User: The target is phosphopantetheine adenylyltransferase: MPKAVYPGTFDPVHKGHVDIATRAAGVFDELIVAVYQTPPTKSLTFTTEQRLELFTEAVTDVPNIRVVPFTGLAPTFARENGAEFILRGLRAGFDFELEFEMALMWRNIAPDIDVVCMMSSLEHQFVYSSRIKEVAQLGANIDNLVPSNVAAALHEKYGP

The starting minibinder is: MKVEREEIGSEIAFIVRYPPNKEAPPDALKGFITVYFPKKASKERIELAKELAERIKEKIEESRQ

The two are predicted to dock like this:
């Protein structure tokens, strides 16, 4: 099986992201988790170094995953790293049309890269980094939504 | 659960559709996995995409045990 790139901001990584990455690592020979250094449309809560460390620690038991930073376009990065596929995560029901539109855009940029869209398992389908941060700021317990190191990082950032 | 093939504009998709859990009614909103490739892709690229979709289907079936 070929190599895939899983691009995202991961600010922070959550169990939905880890679920998709772990399942994809069982299908591809190698999975490159590519963390946007300067995402075009998002304000960031964690630094690039923090986001890389949090994800790396969360998947340390999966040997064919590499977590690396990148800038620029995901399809260009995939081509430069010899990947044949870009992996996208889908959440409950509403992402399909948007991800297909993005896949067509990326086809124009890198016609040799194919897109795979994958849904997380049911218990993780409604997990969003922005929602996690929102409820953590309000004092909710988020330990079941994120890896333990991410929970510690969020508790440190937002306090008890 | 099966791998389906659909044409969507200039792309072909291998799609796996599945209920969100194995107890969901047949008409419930389905989860899915999609592998997109161009209509003019080589035979080798099409076979790789199909094999990938089949392996993803197998992983989904395993996780729902």
């Amino acid at each position: 099986m070929p190599k895939a790139v899983y691009p995202g901001t991961f600010d922070p990584v959550h169990k939905g992201h880890v679920d998709i990455a772990t399942r994809a690592a069982g299908v591809f020979d190698e999975l490159i988790v590519a963390v946007y250094q300067t995402p075009p449309t998002k304000s960031l809560t964690f630094t690039t170094e923090q986001r890389l460390e949090l994800f790396t620690e969360a998947v340390t038991d999966v040997p064919n995953i590499r977590v690396v930073p990148f800038t620029g376009l995901a399809p260009t990065f995939a081509r430069e790293n010899g990947a044949e596929f870009i992996l996208r995560g889908l959440r409950a029901g509403f992402d399909f049309e948007l991800e297909f539109e993005m896949a067509l855009m990326w086809r124009n940029i890198a016609p040799d890269i194919d897109v795979v869209c994958m849904m997380s398992s049911l218990e993780h389908q409604f997990v969003y980094s922005s929602r996690i941060k929102e409820v953590a700021q309000l004092g909710a317990n988020i330990d079941n939504l994120v890896p333990s190191n991410v929970a510690a990082a969020l508790h440190e950032k937002y306090g008890p | 659960m099966k791998v389906e093939r659909e044409e969507i504009g200039s792309e072909i998709a291998f799609i796996v559709r599945y209920p969100p859990n194995k107890e969901a009614p047949p008409d419930a909103l389905k989860g899915f996995i999609t592998v997109y490739f161009p209509k003019k892709a080589s035979k080798e690229r099409i076979e790789l995409a199909k094999e990938l979709a089949e392996r993803i289907k197998e992983k989904i079936e395993e996780s729902r045990q």

Model: Every structure and effect on binding here is computed from a prediction of the interface, not measured.

User: Binder V35 rests against target V116. Does V to Y at position 35 make a weaker binder?

Model: Yes, it is predicted to be weaker. The variant cannot be placed reliably on the target, so its contacts are unknown. Tyrosine may be too bulky here.

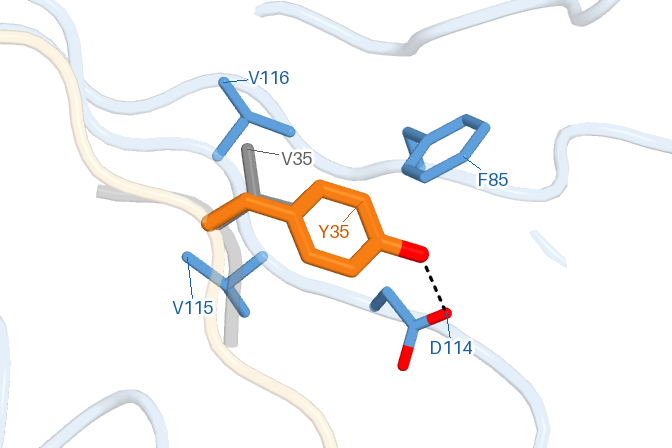
V to Y at position 35 near target V116, with the old side chain gray, the new one orange and target residues blue. The close-ups each come from a single predicted structure, whose polar contacts are dashed; some don't hold up in repeat predictions, and the text doesn't count them.

User: Binder L52, on the helix, touches target M1, V27, F28 and F85. Which binds more tightly, L to F at position 52 or the parent sequence?

Model: The parent sequence, by prediction. No dependable binding arrangement emerges for the variant; perhaps the rigid ring fits this hydrophobic patch poorly.

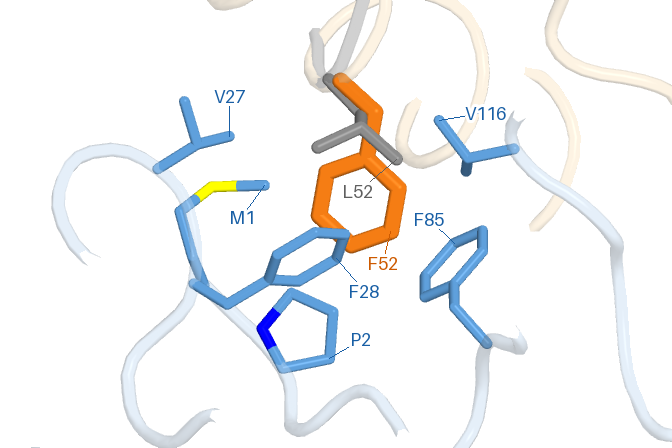
L to F at position 52, laid onto the earlier pose near target V27, F28 and F85.

User: Binder F32 meets target L90, F96 and M119. Does F to R at position 32 loosen the hold?

Model: No, the predicted hold becomes firmer, and this becomes the parent sequence. Arginine gives up target L90 but keeps F96 and M119, adding a salt bridge to E99 and a backbone hydrogen bond with M119. Its long stem probably preserves packing while its tip pairs with the acid.

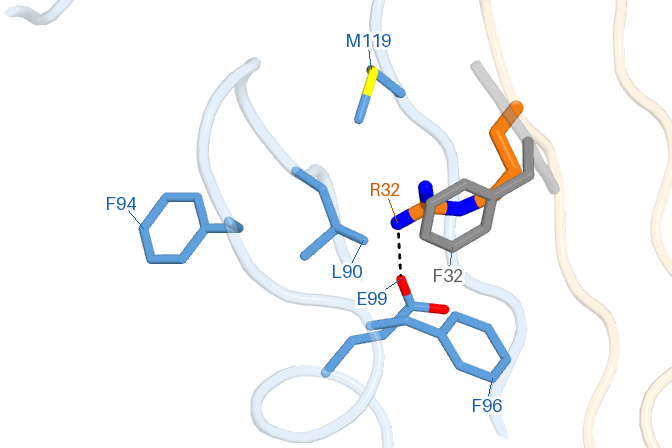
F to R at position 32 near target F96, E99 and M119.

User: Does replacing that salt-bridging arginine, R to M at position 32, damage the interface?

Model: Yes, binding is expected to suffer, so arginine stays. The variant's placement is uncertain, but methionine, like phenylalanine, lacks a charge to pair with target E99, which may explain it.

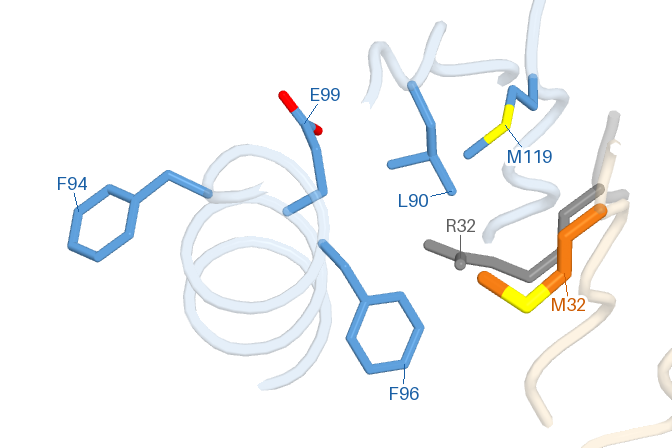
R to M at position 32 near target F96, E99 and M119.

User: Binder F37 only grazes target R107 and D114. Does F to V at position 37 weaken binding?

Model: No, predicted binding is far stronger, and the mutation is kept. Valine nestles against target D114. A compact, beta-branched residue suits a strand and probably fits better than the ring.

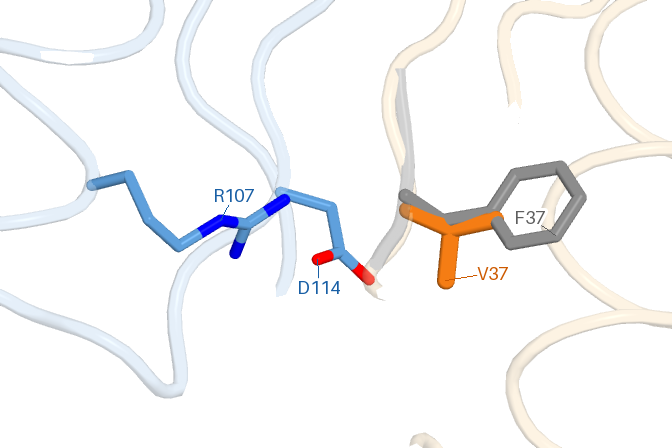
F to V at position 37 near target R107 and D114.

User: Binder L52 now touches target M1, F28 and F85. Which binds more tightly, L to I at position 52 or the parent sequence?

Model: The variant is predicted to, and it carries forward. Isoleucine contacts target P2, V27, F28 and F85, while both it and binder L48 lose target M1. Given the phenylalanine result, shape seems to matter beyond hydrophobicity alone.

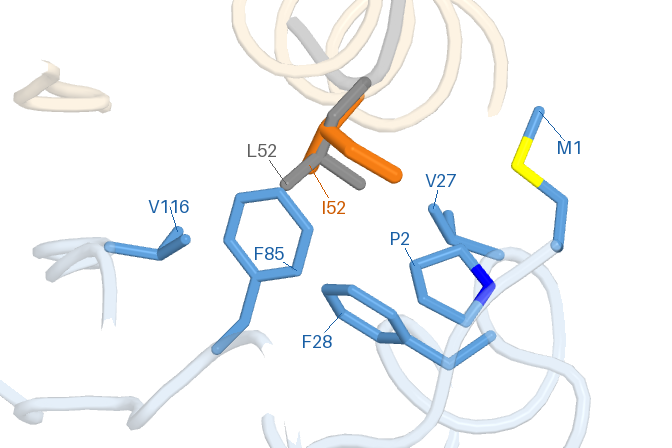
L to I at position 52 near target P2, V27, F28 and F85.

User: Binder E11 lies against target F100 and L104 and forms a salt bridge with R107. Does E to M at position 11 reduce the hold?

Model: Yes, the computed hold is greatly reduced. Methionine touches all three but cannot form the salt bridge, and binder Y36 loses its backbone hydrogen bond to target R107. New hydrogen bonds elsewhere apparently cannot compensate.

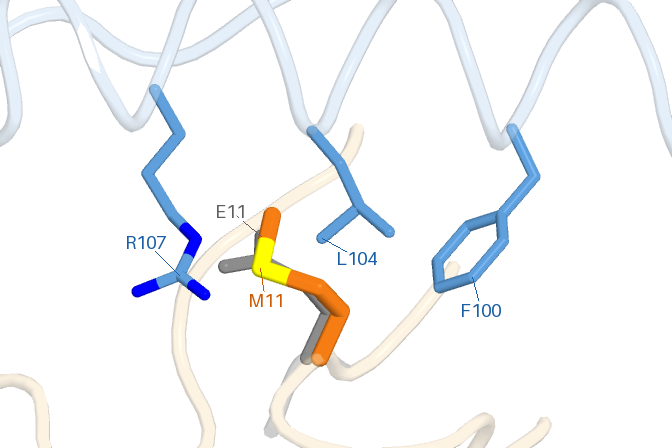
E to M at position 11 near target F100, L104 and R107.

User: Binder I8 sits on target F96 and F100. Does I to W at position 8 damage the interface?

Model: Yes, modelled binding suffers. Tryptophan keeps only target F100, and binder R32 loses its bonds to target E99 and F94. The large ring may disturb its neighbours.

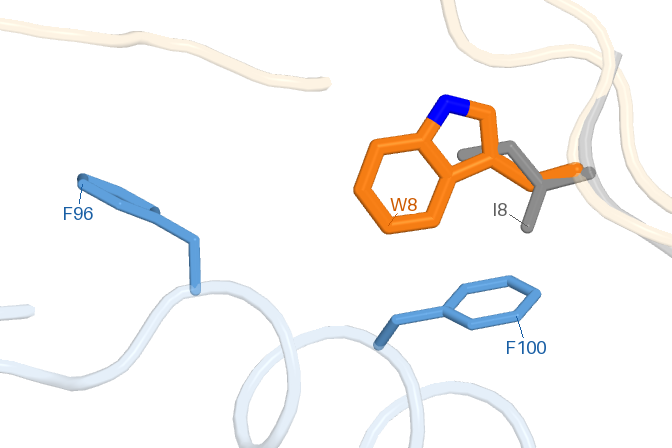
I to W at position 8 near target F96 and F100.

User: Binder R45 pairs with target D114, touches D112 and hydrogen-bonds to the P111 backbone, close to the like-charged R107. Does R to Q at position 45 make a weaker binder?

Model: Yes, far weaker in the prediction. The binder sits differently, with glutamine hydrogen-bonded to the backbone of target S120. This suggests that arginine's charge and reach help anchor the original arrangement.

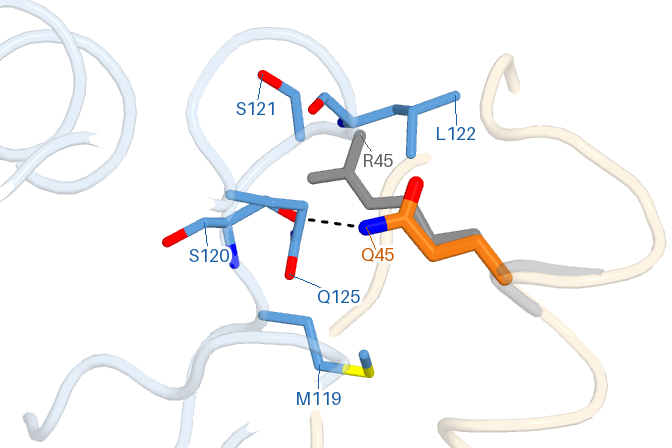
R to Q at position 45 near target S120, with the old binder laid onto the new pose.

User: Binder V37 touches target D114. Which binds more tightly, V to E at position 37 or the parent sequence?

Model: The predictions favor the parent sequence. Glutamate puts a negative charge beside target D114, likely causing repulsion. Binder R45 also loses target P111 and D112 while gaining a salt bridge to target E84.

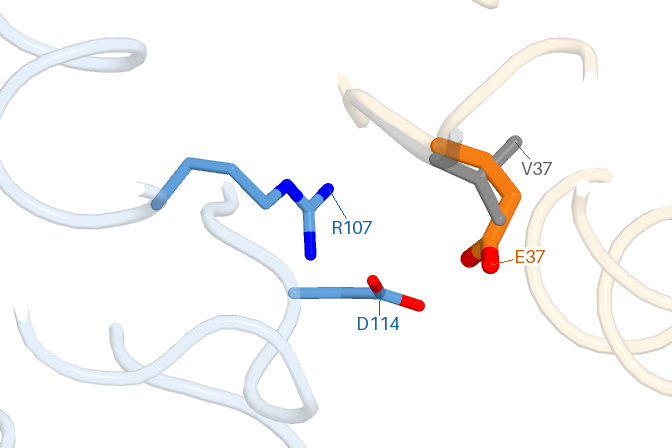
V to E at position 37 near target R107 and D114.

User: Binder S63 hydrogen-bonds to target R23. Does S to E at position 63 loosen the hold?

Model: No, the modelled hold is firmer, and the mutation joins the parent sequence. Glutamate forms a salt bridge with target R23, which binder K59 and I60 now touch too. The charge pair plausibly secures the end of the helix.

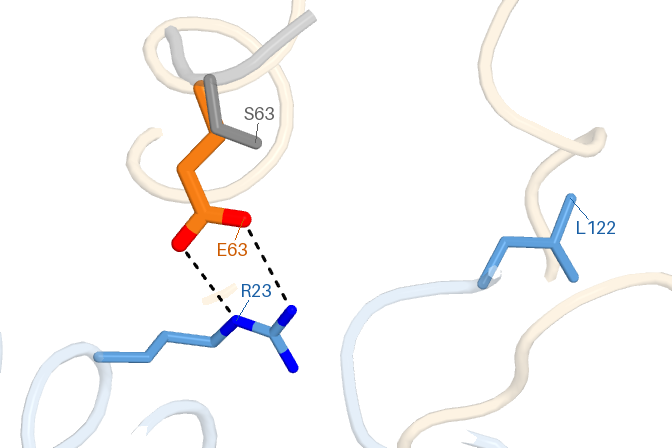
S to E at position 63 near target R23 and L122.

User: Binder V35 still rests on target V116. Does V to W at position 35 damage the interface?

Model: Yes, predicted binding suffers badly. Tryptophan keeps that contact, but binder Y36 loses packing against target V115, and binder K59 against target R23. As with tyrosine, bulk probably keeps the strand from seating well.

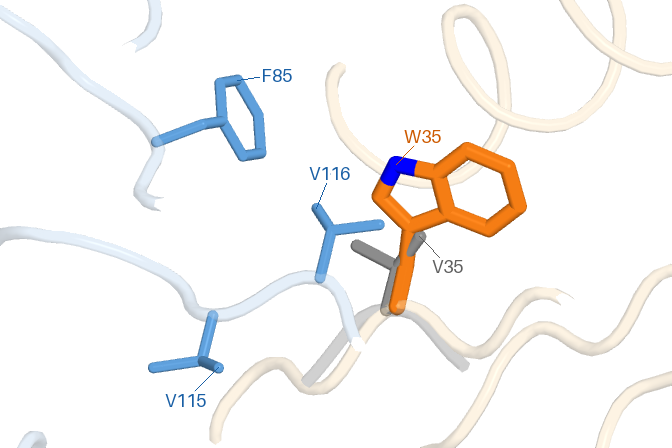
V to W at position 35 near target F85, V115 and V116.

User: Binder A49 only brushes target F85. Does A to L at position 49 weaken binding?

Model: Yes, it is expected to be much weaker. Leucine reaches target F85 and D114, but binder Y36 and V37 lose packing against target V115 and D114, respectively. The extra volume may wedge the strand away.

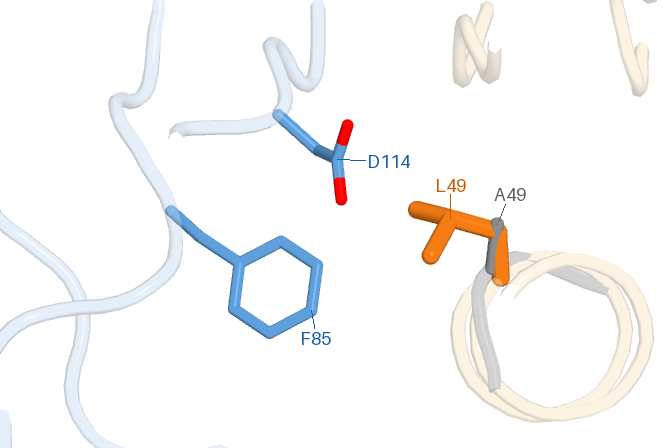
A to L at position 49 near target F85 and D114.

User: Binder E11 still contacts target F100, L104 and R107. Which binds more tightly, E to K at position 11 or the parent sequence?

Model: The parent sequence, by a wide predicted margin. Lysine loses the packing and scarcely reaches target R107, whose charge it shares. Together with the methionine result, this points to a need for negative charge here.

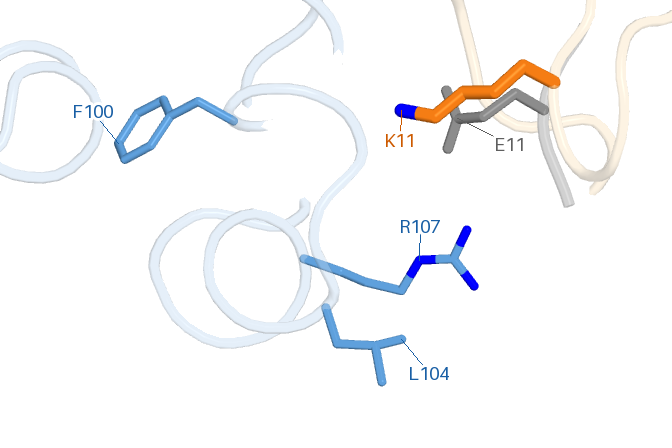
E to K at position 11 near target F100, L104 and R107.

User: Binder Y36 contacts target E99, F100, A103 and V115, hydrogen-bonding to E99 and, through its backbone, to R107 and V115. Does Y to T at position 36 reduce the hold?

Model: Yes, the predicted hold is reduced. Threonine keeps the backbone bonds and target F100 but loses the rest. It seems too short to span the patch.

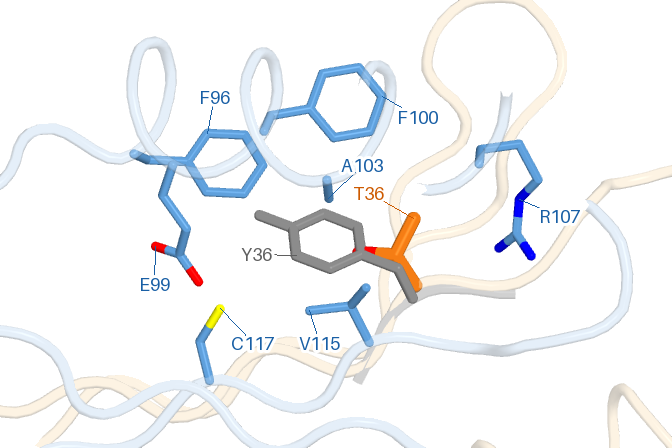
Y to T at position 36 near target E99, F100, A103 and V115.

User: Binder E63 pairs with target R23. Does E to I at position 63 damage the interface?

Model: Yes, computed binding suffers. Isoleucine touches target R23 without a salt bridge, and binder K59 and I60 lose that residue. As the comparison with serine suggests, charge is probably what helps.

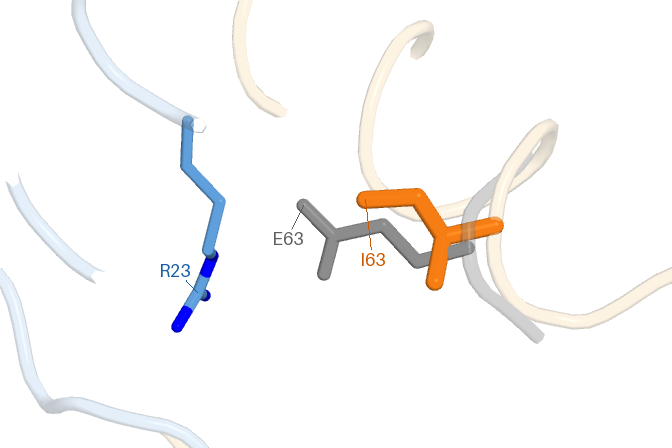
E to I at position 63 near target R23.

User: Which design ranks best overall?

Model: The one combining F to R at position 32, F to V at position 37, L to I at position 52 and S to E at position 63. It is predicted to bind far better than the start, with a confidently modelled interface.

Its sequence is: MKVEREEIGSEIAFIVRYPPNKEAPPDALKGRITVYVPKKASKERIELAKEIAERIKEKIEEERQ

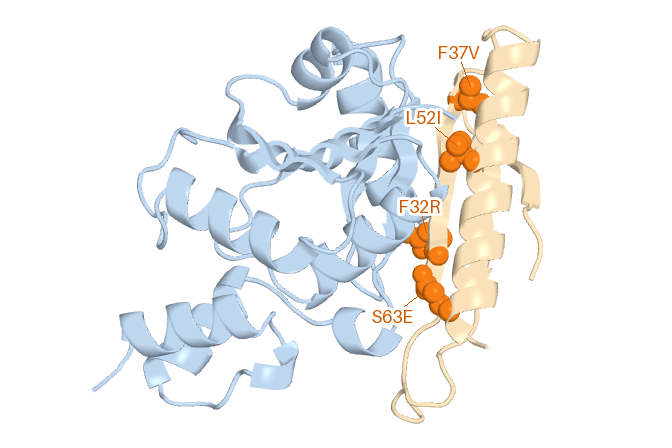
The final complex, with the target pale blue, the binder pale orange and side chains that differ from the start as orange spheres.

User: What does this target want from a binder?

Model: The predictions favor a binder strand, positions 32 to 38, whose backbone pairs with target V115, C117 and M119. Along it they prefer arginine at 32 and tyrosine at 36, both reaching target E99, and compact valines at 35 and 37. On either side, isoleucine at 8 covers target F96 and F100, and isoleucine at 52 fits the patch around target F28 and F85.

They also favor matched charges: binder E11 with target R107, binder R45 with target D114, and binder E63 with target R23. They disfavor breaking those pairs, placing an acid at binder position 37, shortening 36, enlarging alanine 49 to leucine, or putting aromatic rings at 8, 35, 37 or 52.